# Side-chain replacements in a minibinder against an ArsR family regulator

The starting design is a helical minibinder of 94 residues that rests two of its helices against an ArsR family transcriptional regulator from Desulfurococcaceae.

Target sequence: MKYNPGYWRLTPLYRLILEIVIDHPEGVSESDLIDILKKEHEVDVGKAELYKALMKLELSGYIQVEPVGKEFVIRLSPSFPELFK

Starting binder: SGKTLEEKKKEVIEDAIELLREAAEEGVKIKREAREKHGIELSLKDQEIAGQIAYRYVREEVKDEIKEAGMSDEEIEELLNLLYRIIMTVILAN

Predicted complex (target, then binder):
């Protein structure tokens, strides 16, 4: 699907997060997620914006978040394949 | 503006509560949509985790206001406990 500038403002962070999480089946920490977004995708995300996106993705059933120490670790939800039926 | 520290503390509390209410309302809409569109029923654990994430979101949004208001560690902990109870009540009720 081709990128649309207006569409980018609506969803781009969510799609990037999902793509990263899909590529790391072992899970990805919030620190690593921020680093990957910046280094590989040139997206600087603040923690507040990240947490809001993670809340939405968790409630949507796309990801599962686990608190580990002071950080969140993010994995793909087992429900994710069902979202494409 | 020339606000007192007490006025700044009140504003932090009000700002934090408003941010939390908005996040919780959006979360309820997302939860409903996932159920209606995809048949996804979130466990209590998933909903609790979403509340924990929402709490960190609000804390990050108001961290500079907390610092400017000079809130003590006890005042910060009391605010954060209040926010957590509010978000969990709203998310779990819907």
């Amino acid at each position: 699907m081709k990128y649309n500038p207006g569409y980018w403002r609506l969803t781009p962070l969510y799609r990037l997060i999902l793509e990263i999480v899909i590529d790391h089946p072992e899970g990805v920490s919030e620190s690593d997620l921020i680093d990957i977004l910046k280094k590989e995708h040139e997206v600087d995300v603040g923690k507040a914006e990240l947490y809001k996106a993670l809340m939405k993705l968790e409630l949507s059933g796309y990801i599962q978040v686990e608190p580990v120490g002071k950080e969140f670790v993010i994995r793909l939800s087992p429900s994710f394949p069902e979202l494409f039926k | 503006s020339g606000k007192t520290l007490e006025e700044k503390k009140k504003e932090v509390i009000e700002d934090a509560i408003e941010l939390l209410r908005e996040a919780a309302e959006e979360g309820v809409k997302i939860k409903r949509e996932a159920r209606e569109k995809h048949g996804i029923e979130l466990s209590l654990k998933d909903q609790e985790i979403a509340g924990q994430i929402a709490y960190r979101y609000v804390r990050e949004e108001v961290k500079d206001e907390i610092k400017e208001a000079g809130m003590s560690d006890e005042e910060i902990e009391e605010l954060l406990n209040l926010l957590y109870r509010i978000i969990m009540t709203v998310i779990l009720a819907n």

The binder's first helix lies along target M55, K56, L59 and S60, and the following loop reaches target L59 and L83. Its second helix covers target K47, A48, Y51 and M55, along with the strand residues V65, P67 and F72. All structures and effects on binding described here are computational predictions, not measurements.

## 1. D46K

Binder D46, in the second helix, sits near another negative charge, target E58. Replacing it with lysine is expected to reduce affinity. K46 forms a salt bridge with E58 and hydrogen bonds to its backbone, but binder E26 loses its salt bridge to target K56, and contacts with target S60 and L83 disappear. Those losses may outweigh the local gain.

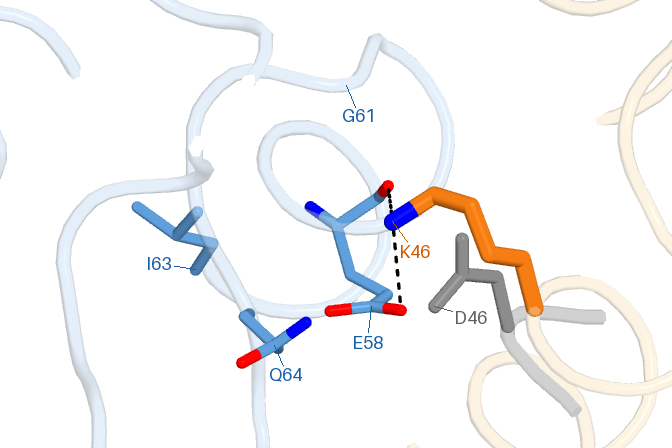
D46K beside target E58 and Q64, with the old side chain in gray, the new one in orange and target residues in blue. In every panel, a dashed line is a polar contact in that particular model; only those that persist from model to model count as bonds in the text.

## 2. D46S

The same aspartate beside target E58 becomes serine. Predicted affinity is essentially unchanged, so the start remains the running best. S46 hydrogen bonds to E58, but relieving the charge repulsion apparently counts for little here.

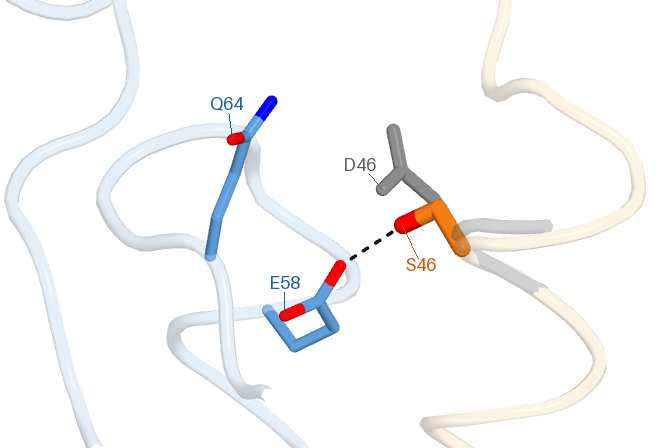
D46S with target E58 and Q64.

## 3. I40V

Binder loop residue I40, which touches target L83, is shortened to valine. No real change in affinity is expected, and I40 stays. Valine makes no consistent target contact, suggesting that this peripheral interaction is dispensable.

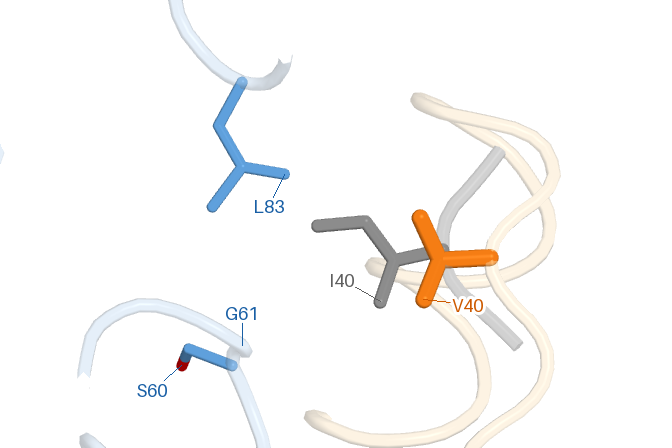
I40V near target S60, G61 and L83.

## 4. I30A

In the first helix, alanine replaces an isoleucine that lies against target K56, L59 and S60. This is expected to enhance affinity, and the variant becomes the running best. A30 still meets L59 and S60, and binder I91 in the third helix now reaches L59, although binder R56 loses its salt bridge to target E30. The smaller side chain may let the helices settle around L59.

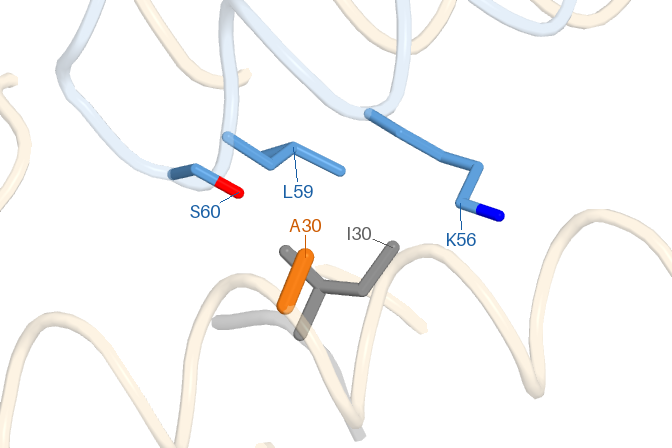
I30A facing target K56, L59 and S60.

## 5. A23G + D46N

Binder A23 rests on target M55, while D46 neighbors target E58. Replacing both is expected to reduce affinity sharply. N46 hydrogen bonds to E58, but G23 hardly reaches M55. Glycine removes a packing methyl group and tends to destabilize helices, making it a plausible cause, though neither replacement is tested alone.

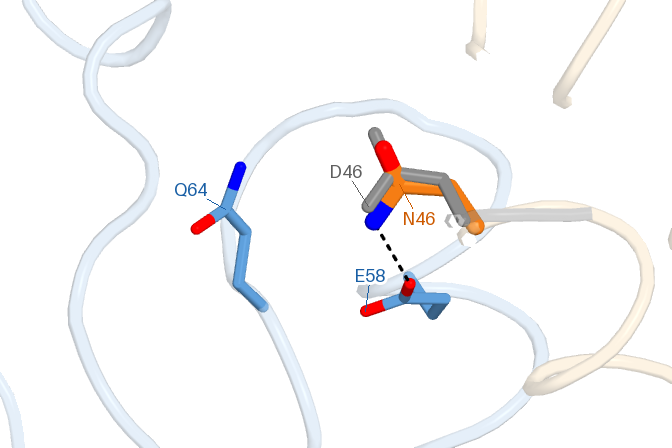
The D46N replacement with target E58 and Q64.

## 6. L42M

Methionine takes the place of binder L42, a loop residue contacting target L59. Lower affinity is predicted. M42 still touches L59, but binder I91 no longer does. Branched leucine may organize this hydrophobic cluster better than flexible methionine.

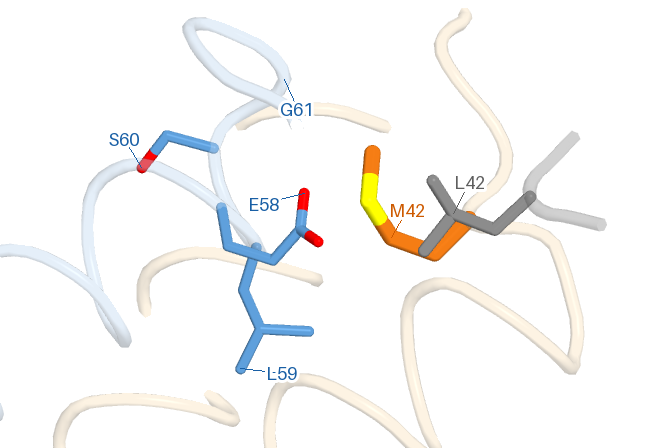
L42M alongside target E58, L59, S60 and G61.

## 7. E26Y

In the running best, binder E26 forms salt bridges with target K52 and K56. A tyrosine here is expected to reduce affinity greatly. Its ring lies against both lysines and it hydrogen bonds to target Y14, while binder A23 and I91 lose their packing. The new contacts seem a poor substitute for a negative charge between two positive ones.

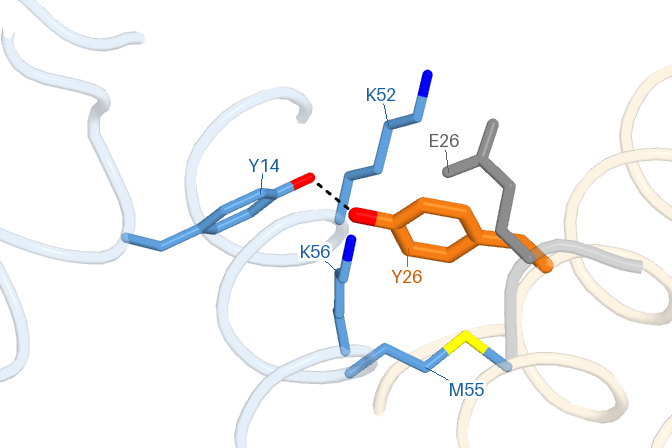
E26Y among target Y14, K52, M55 and K56.

## 8. I53W + R56I

Binder I53 nestles among target Y51, L54, M55, V65 and F72; binder R56 lies against Y51 and F72 and hydrogen bonds to the backbone of target K70. The double replacement brings a large predicted loss of affinity. The variant cannot be placed reliably on the target, so its contacts are unknown. Tryptophan may overfill the pocket, and an isoleucine side chain cannot supply arginine's hydrogen bond.

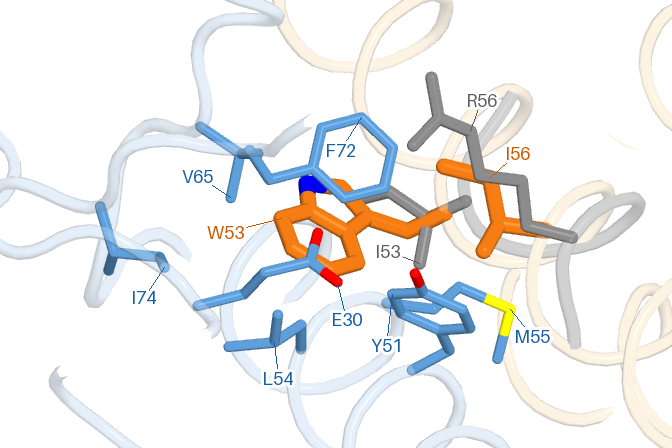
I53W + R56I laid onto the earlier design's pose, with target E30, Y51, L54, M55, V65 and F72.

## 9. I53T

Here binder I53 alone changes, putting threonine in the same hydrophobic pocket. Affinity is expected to fall steeply. T53 keeps target M55 and F72 but loses Y51, L54 and V65. A smaller, polar side chain probably leaves the pocket underfilled, and new contacts elsewhere with target G61 and Q64 do not appear to compensate.

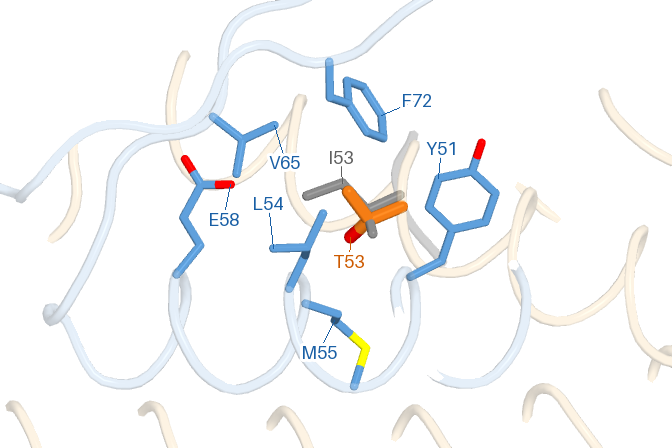
I53T surrounded by target Y51, L54, M55, V65 and F72.

## 10. A50D + I53M

This variant changes binder A50, which touches target L59, together with the pocket residue I53. The pair is expected to reduce affinity severely, and no dependable binding arrangement emerges. Burying aspartate against leucine is likely to be costly, and methionine may fit the pocket poorly, but their effects cannot be separated.

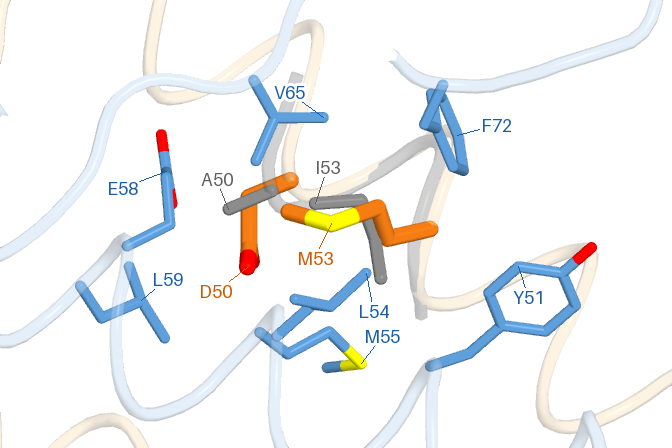
A50D + I53M with target Y51, M55, E58, L59 and F72.

## 11. E26S + I49K

Binder E26 pairs with target K52 and K56, and binder I49 covers target V65 and P67. With both replaced, predicted affinity is much lower. S26 only grazes K56, whereas K49 retains both neighbors. The missing salt bridges would fit the E26Y result, although placing a charge beside a nonpolar patch could also contribute.

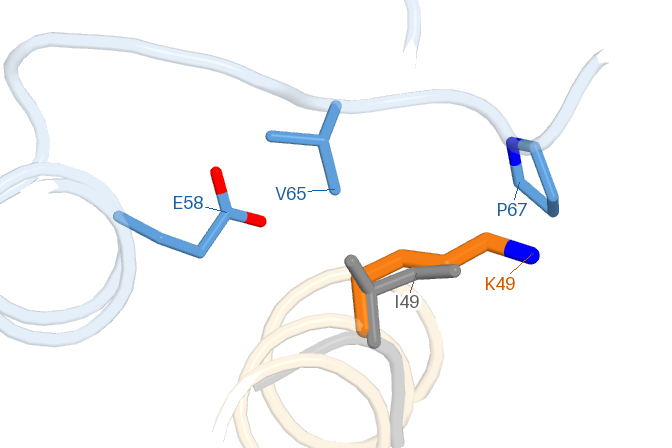
The I49K replacement near target E58, V65 and P67.

## 12. E60D

Binder E60, which lies against target K47, A48 and Y51, is shortened by one methylene group. This is expected to reduce affinity substantially. D60 touches only A48. Since the charge is preserved, the reach and packing of glutamate are probably what matter.

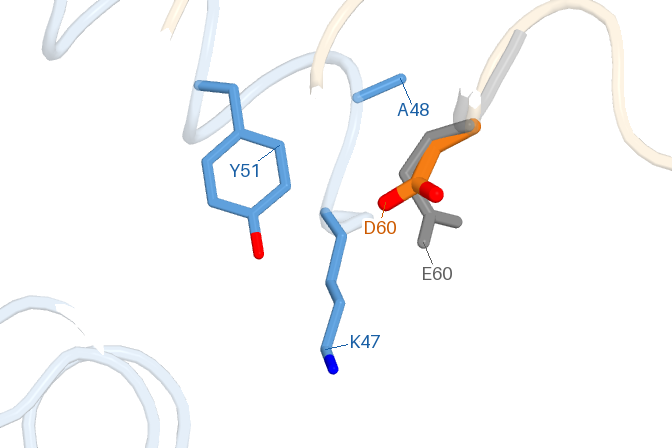
E60D opposite target K47, A48 and Y51.

## 13. L20I

Binder L20, in the first helix, has no persistent target contact. Its replacement by isoleucine is expected to enhance affinity, and L20I joins I30A in the running best. I20 also lacks a stable target contact. Elsewhere, binder D46 gains a hydrogen bond to target Q64, and binder R56 loses its bond to target K70. These contacts do not explain the gain; altered packing within the binder is one possibility.

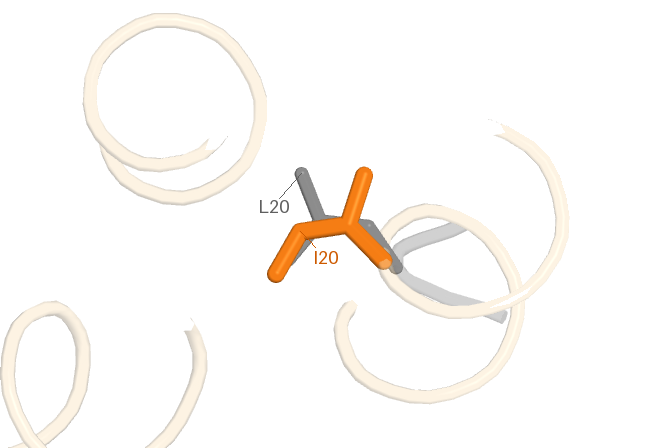
L20I, with no target residue close enough to be drawn.

## 14. E26K + L42K

Lysines replace binder E26, the partner of target K52 and K56, and binder L42, which rests on target L59. A large drop in affinity is expected, and the modelled placement is uncertain. K26 would presumably be repelled by the target lysines, while K42 would bring charge into a hydrophobic cluster. Either or both could be responsible.

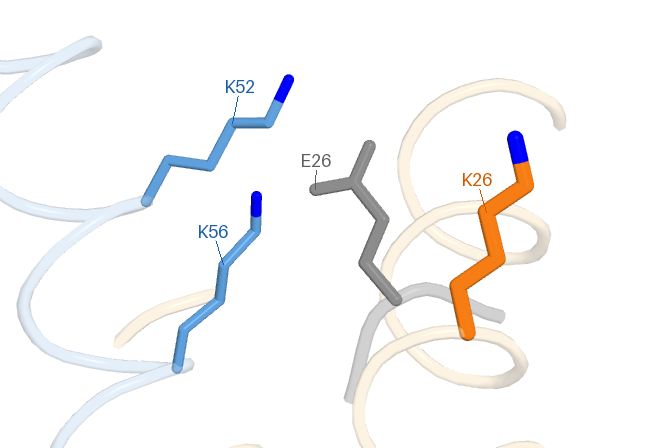
E26K laid onto the earlier design's pose, beside target K52 and K56.

## 15. A34Q

Binder A34, touching target S60, becomes the longer glutamine. Affinity is expected to stay about level, so alanine is retained. Q34 keeps S60 and both packs against and hydrogen bonds to target Y62. However, binder A30 loses target L59 and binder I40 loses target S79, so gains and losses may cancel.

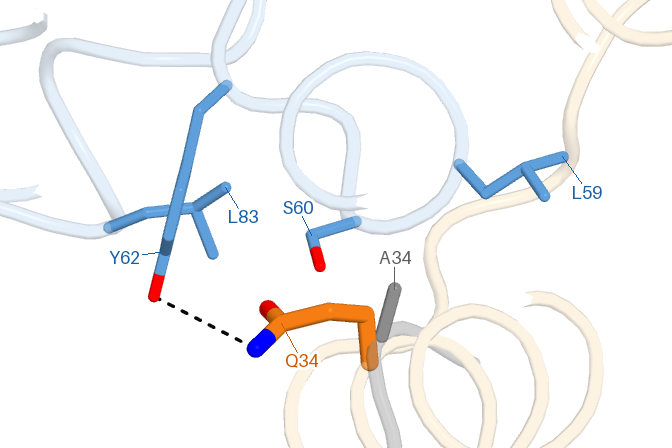
A34Q with target L59, S60, Y62 and L83.

## 16. Y57F

Binder Y57 lies over target A48, Y51 and K52. Removing its hydroxyl is expected to reduce affinity. F57 keeps A48 and K52 but loses Y51, and the hydrogen bond from binder D46 to target Q64 also goes. The hydroxyl may help position the ring at this partly polar site.

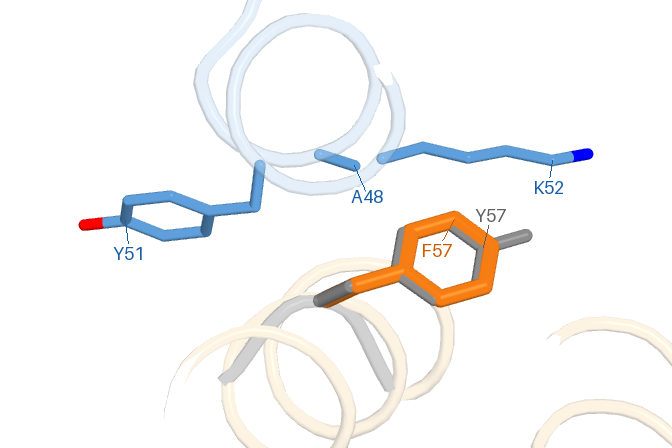
Y57F against target A48, Y51 and K52.

## 17. D46S + Y55V

In the running best, binder D46 sits near target E58 and hydrogen bonds to target Q64, while binder Y55 has no lasting target contact. Together, the replacements are expected to enhance affinity, and both are kept. S46 hydrogen bonds to E58, binder R56 regains its links to target E30 and K70, and binder E26 adds packing against target K52. D46S alone was neutral in an earlier background, so the gain could reflect Y55V, the combination or the changed background.

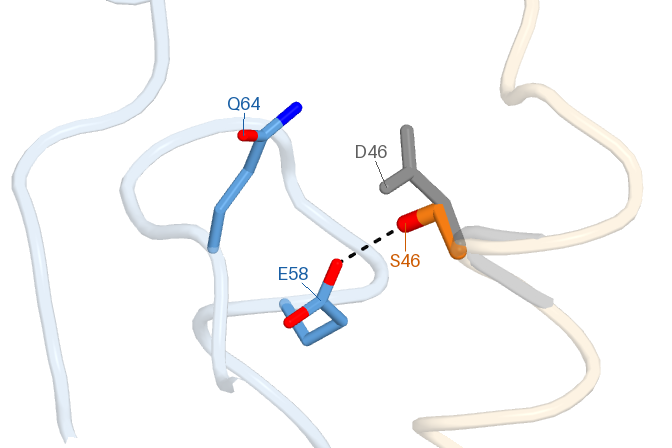
The D46S replacement beside target E58 and Q64.

## The final design and what the target wants

The best design overall carries L20I + I30A + D46S + Y55V. Its interface is modelled with confidence, and its predicted affinity is far higher than that of the start.

Final binder: SGKTLEEKKKEVIEDAIELIREAAEEGVKAKREAREKHGIELSLKSQEIAGQIAVRYVREEVKDEIKEAGMSDEEIEELLNLLYRIIMTVILAN

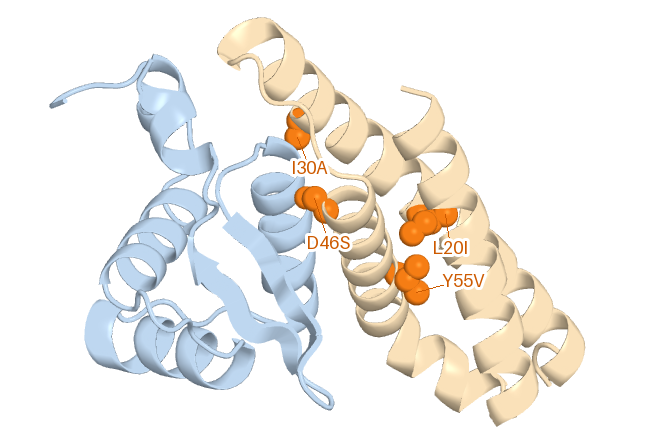
The whole final complex, with the target in pale blue, the binder in pale orange and side chains that differ from the start as orange spheres.

The predictions favor a closely fitted hydrophobic center. Binder position 53 suits isoleucine, which fills the pocket of target Y51, L54, M55, V65 and F72. Around target L59, alanine is preferred to isoleucine at binder position 30, and leucine to methionine at 42. Binder A23, I49 and A50 also look worth keeping, though they were only changed in pairs.

Around that center, the predictions favor binder E26 between target K52 and K56, the full length of glutamate at 60, and tyrosine at 57, which hydrogen bonds to target K52 in the final model. Binder R56 links to target E30 and K70, but its contribution was never isolated. Outside the contact surface, isoleucine is favored at binder position 20, as is valine at 55 when paired with the interface serine at 46.

The changes to avoid, on these predictions, are removing the negative charge at binder position 26, shortening 53 or 60, placing lysine at 46, and probably introducing charge against the target's nonpolar patches.